# Side-chain swaps in a nanobody against a PqqD family protein

The target was a PqqD family protein from Eubacteriales.

Target sequence: MKIKDGFIYRQVAGQHVVIPVGENIADFNGIVNLNETAAFMWLKLQEGSSQEQLVAALQNEFDVDAQQALQDVAAFVQDLRELKAIADE

Starting nanobody, numbered sequentially along the chain: QVQLVESGGGLVQPGGSLRLSCVDSRSISSIILMNWYRQAPGKERELVAALNSGGDTEYADSVKGRFTISRDNAKNTVYLQMRDLKPEDTAVYYCNLIEEGQISFGPWGQGTQVTVSS

Predicted starting complex, target first:
Amino acid sequence: MKIKDGFIYRQVAGQHVVIPVGENIADFNGIVNLNETAAFMWLKLQEGSSQEQLVAALQNEFDVDAQQALQDVAAFVQDLRELKAIADE
Amino acid sequence: QVQLVESGGGLVQPGGSLRLSCVDSRSISSIILMNWYRQAPGKERELVAALNSGGDTEYADSVKGRFTISRDNAKNTVYLQMRDLKPEDTAVYYCNLIEEGQISFGPWGQGTQVTVSS
Repeated sequence: MKIKDGFIYRQVAGQHVVIPVGENIADFNGIVNLNETAAFMWLKLQEGSSQEQLVAALQNEFDVDAQQALQDVAAFVQDLRELKAIADE
Repeated sequence: QVQLVESGGGLVQPGGSLRLSCVDSRSISSIILMNWYRQAPGKERELVAALNSGGDTEYADSVKGRFTISRDNAKNTVYLQMRDLKPEDTAVYYCNLIEEGQISFGPWGQGTQVTVSS
């Protein structure tokens, strides 16, 4: 799983922001904010990651148990698929 | 439906002042990030000022000391006070307000034109 091209990540006043550019503007006319765990997962997905790798990374970085990490990853990936932000790989 | 309305733009001479306003149908008490961006013709949209719910601010270097972002929860409004305006500040100004959440979307409005004539 990997984030599609055409998104710019930056921090704005301590908040994690993703801005669609290029052809992605047609699906999004605005800015996306990510909380701390979502921003962490976004950055991992920019490099490419499996669901299992994301779960392990989330547990290593945050104080969450395996079941909570699995649920958070699954919900986040589903949200990204609905936003059409994931490239099929 | 979320509706974002920017106002307060206009034509002003160099050195002048304007105050932009941004009103949203949502309560701004639920907003985690409040932004002003601008876009001049032929340029990319750039951040001008931001205010988070904790009171932290960020300004573009080109506007520091001249622009101030603020909010008024009682009026459900976000402001951009612009002072000492310069021709290079000419642009369409867009407000953007983002709610709390794991993933939150803040739409662009139609913007308000600011023109600083030399």

All structures and binding effects described here were predicted from modelled interfaces, not measured.

## The fringes of CDR1 and CDR3

The first mutant carried Ile32Val in the binder's CDR1, where isoleucine only grazed target Gln15 and Asn33. The swap was expected to make little difference, so the starting design remained the reference. Valine grazed the same pair, suggesting that the missing methyl group had contributed little.

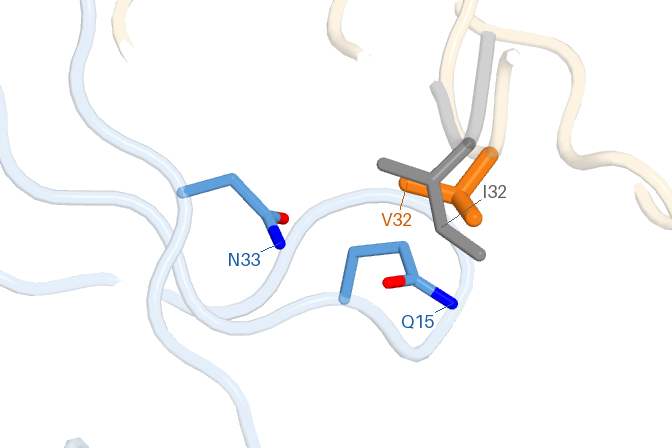
Ile32Val beside target Gln15 and Asn33, with the old side chain gray, the new one orange and target residues blue. Here and below, any dashes link polar atoms that lie close in one sampled model; the description keeps to bonds found in a majority of the models.

Asn35His+Pro107Ile replaced two lightly engaged binder residues: Asn35 near target Val12 and Ile31, and Pro107 near target Asn29 and Gly30. By the model, this mutant was about as likely to bind as the reference, which was retained. Histidine packed on target Ile31 and isoleucine on target Phe28, but losses elsewhere, including the salt bridge from binder Glu58 to target Arg10, may have offset the gains.

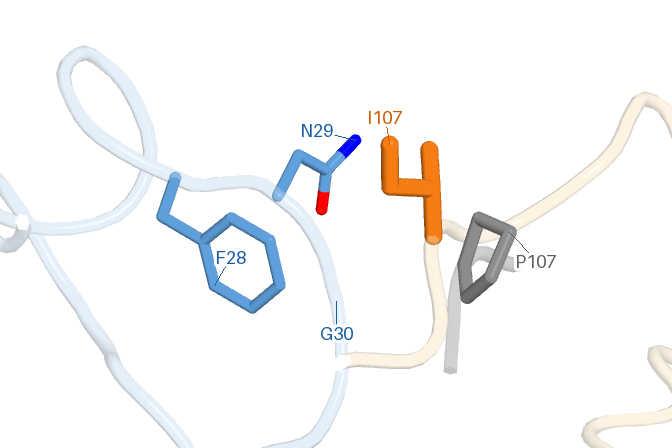
Pro107Ile with target Phe28, Asn29 and Gly30.

## CDR3 along the target strand

In Ile98Tyr+Ser104Leu, the original isoleucine rested on target Ile31 and Asn33, while the serine made a backbone hydrogen bond with that same Asn33. The pair was expected to hurt badly and was discarded. The model could not place the mutant reliably, leaving no contacts to interpret. Crowding by either larger side chain was possible but unconfirmed.

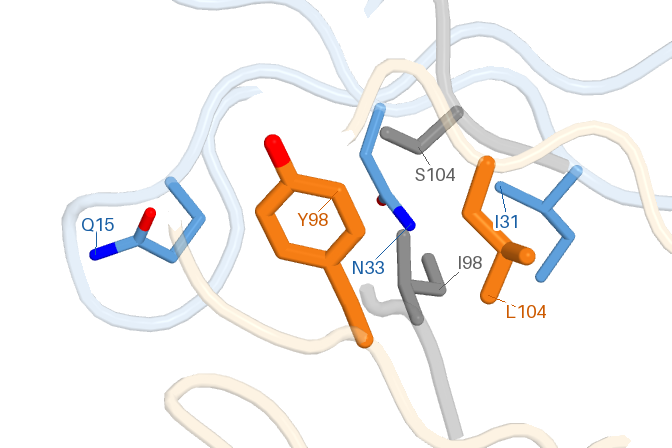
Ile98Tyr+Ser104Leu near target Gln15, Ile31 and Asn33.

Gly106Ser added a side chain to a binder residue that paired with target Ile31 through a backbone hydrogen bond. This mutant was more likely to bind, by the model, and became the reference. The pairing persisted, binder Gln102 gained a hydrogen bond to the backbone of target Asp72, and binder Ile103 and Phe105 reached target Val32. Serine is less flexible than glycine and may have steadied the extended loop while adding little bulk.

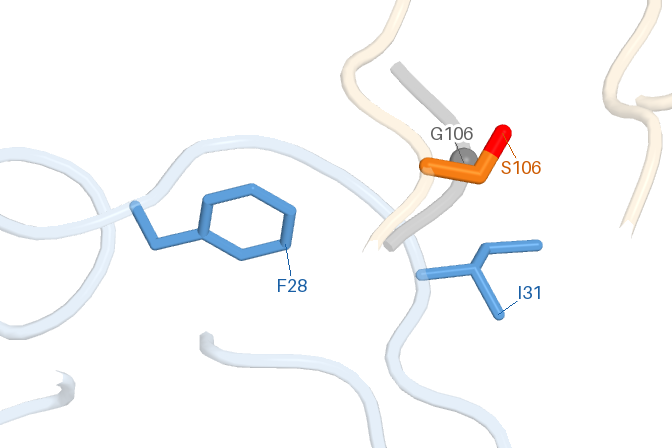
Gly106Ser with target Phe28 and Ile31.

Ile103Val+Ser104Thr altered adjacent CDR3 residues. The isoleucine packed against target Val32, Leu34 and Asp79, and the serine paired with the backbone of target Asn33. Together the swaps were expected to help, and both were carried forward. Valine kept target Leu34 and Asp79 but exchanged Val32 for the helix residue Phe76, while threonine preserved the backbone bond. Both new residues are β-branched and suit an extended strand, although their separate effects were unknown.

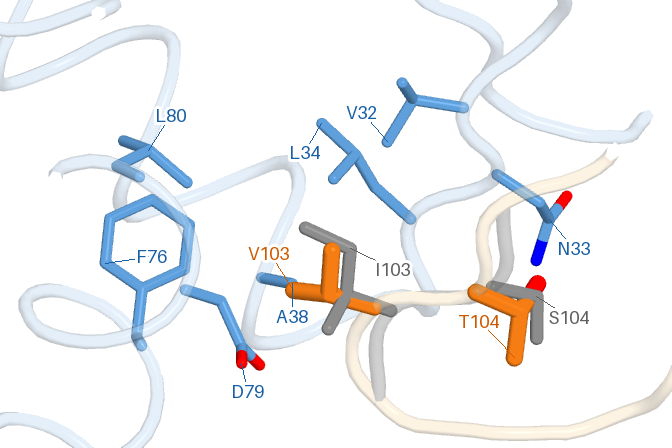
Ile103Val+Ser104Thr among target Val32, Asn33, Leu34, Phe76 and Asp79.

The mutant Gly101Val+Phe105Leu changed a glycine that just brushed target Asn33 and Asn35, and a ring seated against target Phe28, Val32 and Leu83. The model made it far less likely to bind, and the reference stood. Valine formed a backbone hydrogen bond to target Asn33, but leucine, lying on target Phe28 and Gly30, no longer reached Val32 or Leu83. Poorer filling of this hydrophobic patch, reduced backbone freedom at binder position 101, or both could have been responsible.

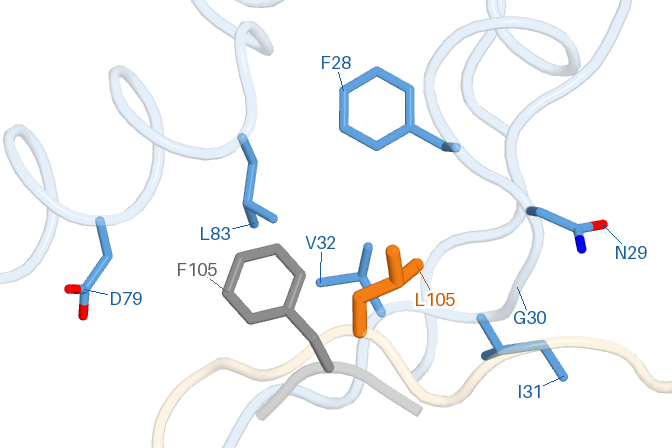
Phe105Leu with target Phe28, Gly30, Val32 and Leu83.

## CDR1, CDR2 and the surface around target Gln15

Leu33Ile moved the branch point of a CDR1 side chain that packed on target Val12 and Gln15. The swap was expected to hurt and was not kept. Isoleucine held on to target Gln15 but lost Val12. Since the two isomers are similarly hydrophobic, leucine's shape was probably what let it span both.

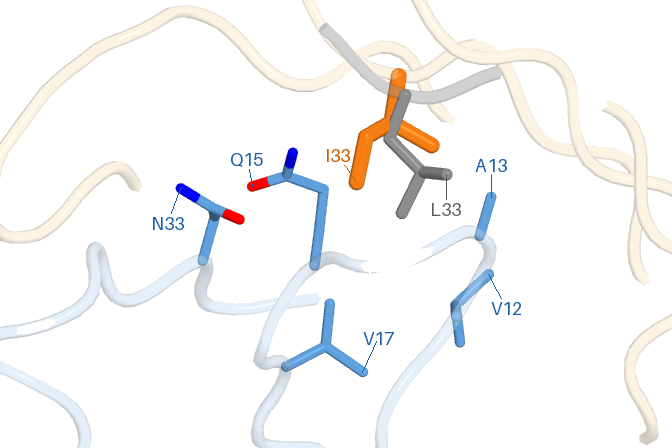
Leu33Ile near target Val12 and Gln15.

Ile32Thr+Ile98Gly removed two hydrophobic binder side chains, the first skimming target Gln15 and Asn33 and the second lying against target Ile31 and Asn33. By the model, binding became more likely, and this mutant took over as the reference. Threonine had only marginal contact with target Gln15, as did glycine with target Asn33. Elsewhere, binder Asn52 gained packing on target Gln15 and binder Gln102 on target Phe76, while binder Pro107 left target Phe28. Removing bulk may have let the loops settle differently, but neither swap could be credited alone.

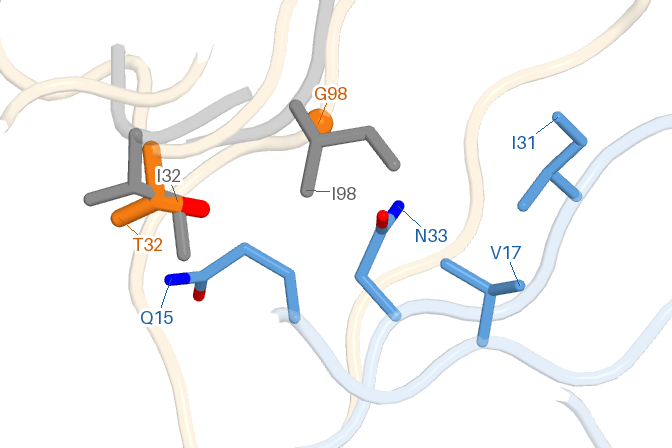
Ile32Thr+Ile98Gly with target Gln15, Ile31 and Asn33.

In Ile31Met+Asn52Thr, the binder's isoleucine had no consistent target partner, whereas its CDR2 asparagine packed on target Gln15 and hydrogen-bonded to the backbone of target Ala13. The combination was expected to help and joined the reference. Methionine likewise found no partner, and threonine kept only the packing. Binder Pro107 returned to target Phe28, but several contacts disappeared, including the salt bridge between binder Glu58 and target Arg10. The contacts did not explain the improvement.

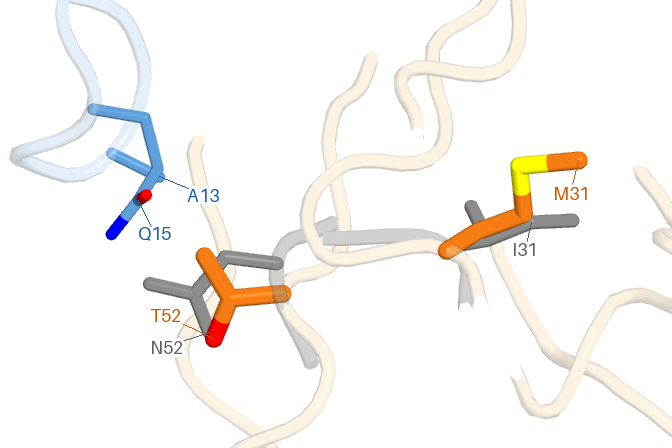
Ile31Met+Asn52Thr, with target Ala13 and Gln15 drawn.

Leu33His+Gly101Ala replaced the leucine spanning target Val12 and Gln15 and the glycine at the edge of target Asn35. A large loss of binding was predicted, and both swaps were dropped. Histidine packed on target Gln15 and Asn33 and hydrogen-bonded to the latter, but, like isoleucine before it, missed Val12. Alanine added no contact. The hydrogen bond that binder Ser106 had by then formed with target Asn33 also vanished. Either the lost hydrophobic contact or a stiffer CDR3 might have outweighed the new polar interactions.

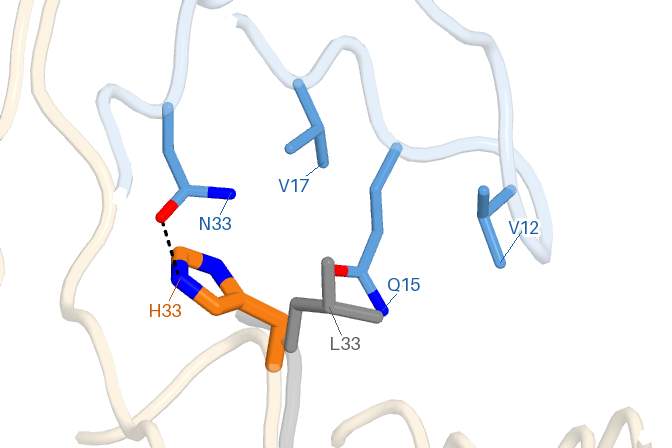
Leu33His with target Val12, Gln15 and Asn33.

## Around target Asn33 and Asn35

Ala50Ser+Ser106Phe changed a CDR2 alanine in faint contact with target Val12 and Ala13, along with the serine bonded to target Asn33 and the backbone of target Ile31. This mutant was much less likely to bind, by the model, and was set aside. Binder Ser50 stayed peripheral, while Phe106 kept the backbone pairing but lost the bond to target Asn33. Binder Leu33 also left target Val12, and binder Phe105 left target Val32. The new ring may have shifted the interface, though the swap at position 50 could have contributed.

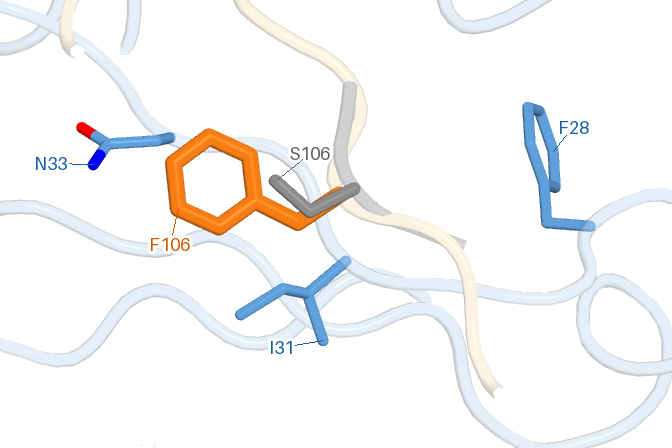
Ser106Phe with target Phe28, Ile31 and Asn33.

Gly98Ile+Gln102Leu restored isoleucine where glycine scarcely met target Asn33. It also replaced a glutamine that packed on target Asn35, paired with its backbone and hydrogen-bonded to the backbone of target Asp72. The swaps were expected to hurt severely, leaving the reference unchanged. Isoleucine regained target Ile31 and Asn33, and leucine kept the backbone pairing while packing on target Thr37, Ala38, Asp72, Ala75 and Phe76. However, the hydrogen bonds to target Asp72 and from binder Ser106 to target Asn33 were gone. The extra packing apparently could not compensate.

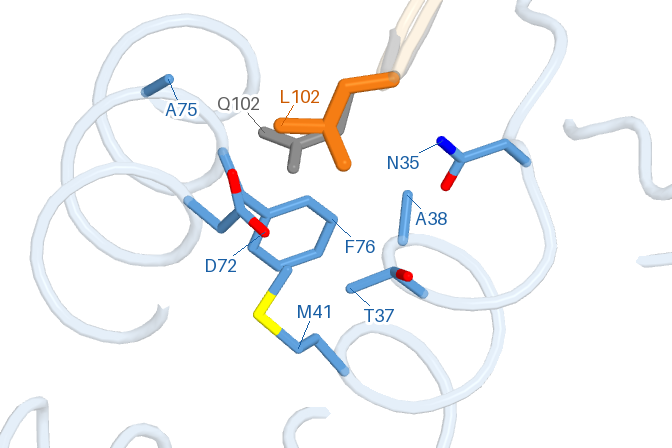
Gln102Leu among target Asn35, Thr37, Ala38, Asp72, Ala75 and Phe76.

## CDR2 at target Ala13

Glu58Arg reversed the charge of a binder residue that packed on target Ala13 and hydrogen-bonded to its backbone. The model rated the mutant less likely to bind, so glutamate stayed. Arginine made only glancing contact with target Gln11, Val12 and Ala13, and binder Thr52 lost target Gln15. A carboxylate can accept a hydrogen bond from a backbone NH, which arginine's side chain cannot, and nearby target Arg10 may also have repelled the positive charge.

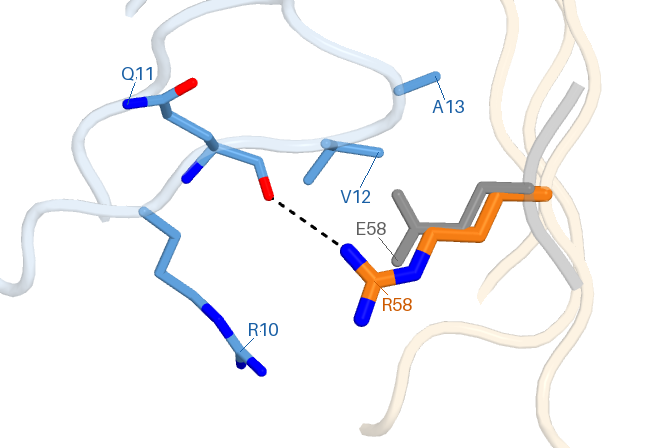
Glu58Arg with target Arg10, Gln11, Val12 and Ala13.

## The CDR3 turn and its flanking segments

Gly101Tyr placed a ring where the binder's glycine only skirted target Asn35. This single swap was expected to hurt greatly and was rejected. Tyrosine made no firmer contact. Although binder Thr104 gained a hydrogen bond to target Asn33, binder Gln102 lost its hold on both target Asn35 and Asp72. The loop probably needed glycine's small size or backbone freedom, consistent with the earlier mutants containing valine or alanine here.

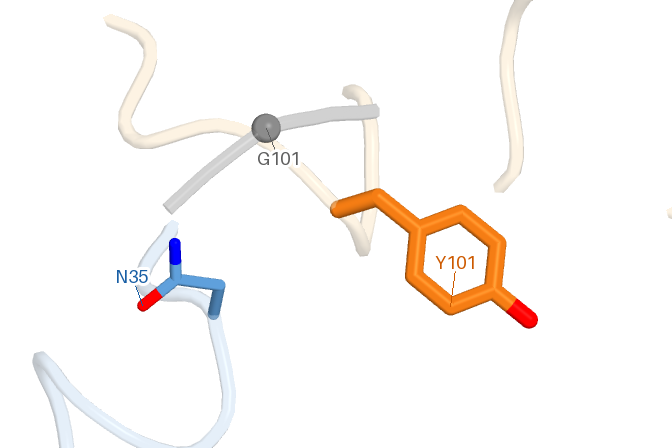
Gly101Tyr beside target Asn35, with the old binder laid onto the new pose.

Thr32Ser+Gly98Phe changed two binder residues in slight contact with target Gln15 and Asn33, respectively. Binding was far less likely, by the model, and neither swap was adopted. Serine only grazed target Asn33, while phenylalanine packed on target Ile31, Val32 and Asn33. Binder Leu33 lost target Val12, and binder Ser106 lost its bond to target Asn33. That bond had also broken when isoleucine returned to position 98, suggesting that bulk there interfered, although each case involved a second swap.

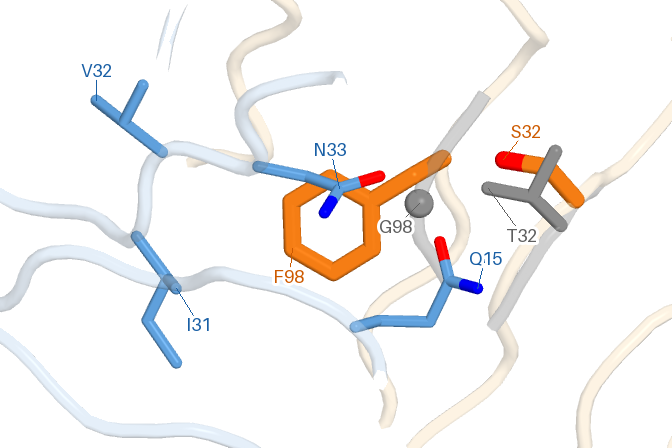
Thr32Ser+Gly98Phe with target Gln15, Ile31, Val32 and Asn33.

Ser106Gln lengthened the polar binder residue that bonded to target Asn33 and paired with the backbone of target Ile31. It was expected to hurt substantially, and serine was retained. Glutamine preserved the pairing but lost the bond to target Asn33, while binder Tyr37 regained packing on target Ile19. Taken with the glycine and phenylalanine variants, this suggested that a short hydroxyl side chain fitted best.

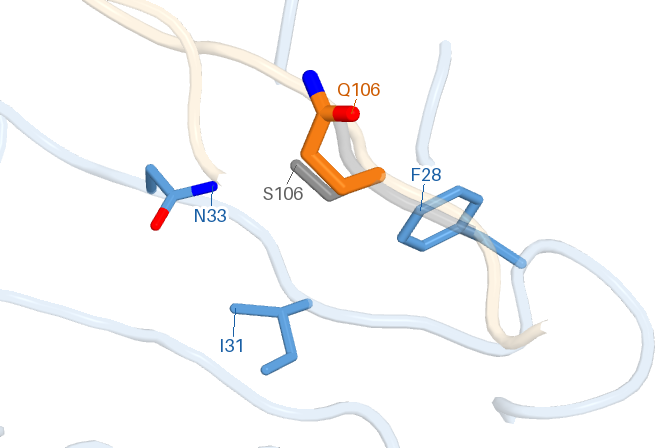
Ser106Gln with target Phe28, Ile31 and Asn33.

## The resulting interface

The best design overall carried Ile31Met+Ile32Thr+Asn52Thr+Ile98Gly+Ile103Val+Ser104Thr+Gly106Ser. Its interface was modelled with confidence, and it was predicted to be far more likely to bind than the starting nanobody.

Final sequence: QVQLVESGGGLVQPGGSLRLSCVDSRSISSMTLMNWYRQAPGKERELVAALTSGGDTEYADSVKGRFTISRDNAKNTVYLQMRDLKPEDTAVYYCNLGEEGQVTFSPWGQGTQVTVSS

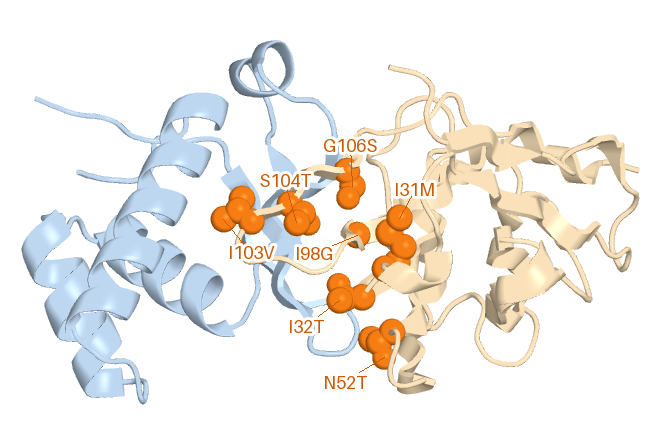
The whole final complex, with the target pale blue, the binder pale orange and side chains that differ from the start as orange spheres.

The predictions favored an extended CDR3 in which binder Gln102, Thr104 and Ser106, followed by framework Trp108, paired with the backbone of target Asn35, Asn33, Ile31 and Asn29, respectively. Between them, a compact hydrophobic Val103 met target Leu34, Phe76 and Asp79, and an aromatic Phe105 covered target Phe28, Val32 and Leu83. Polar side chains of suitable length completed the fit, with Gln102 reaching the backbone of target Asp72 and Ser106 bonding to target Asn33.

Outside CDR3, the model preferred leucine at binder position 33, spanning target Val12 and Gln15, and glutamate at 58, bonded to the backbone of target Ala13. Binder Tyr37 and Leu47 supplied framework packing on target Ile31 and Val12, but were never varied.

The predictions argued against replacing binder Gly101, enlarging Ser106 or placing a positive charge at 58. Less directly, they disfavored bulk at 98 and leucine at 102 or 105. Added packing did not rescue mutants that gave up the hydrogen bonds around the target strand.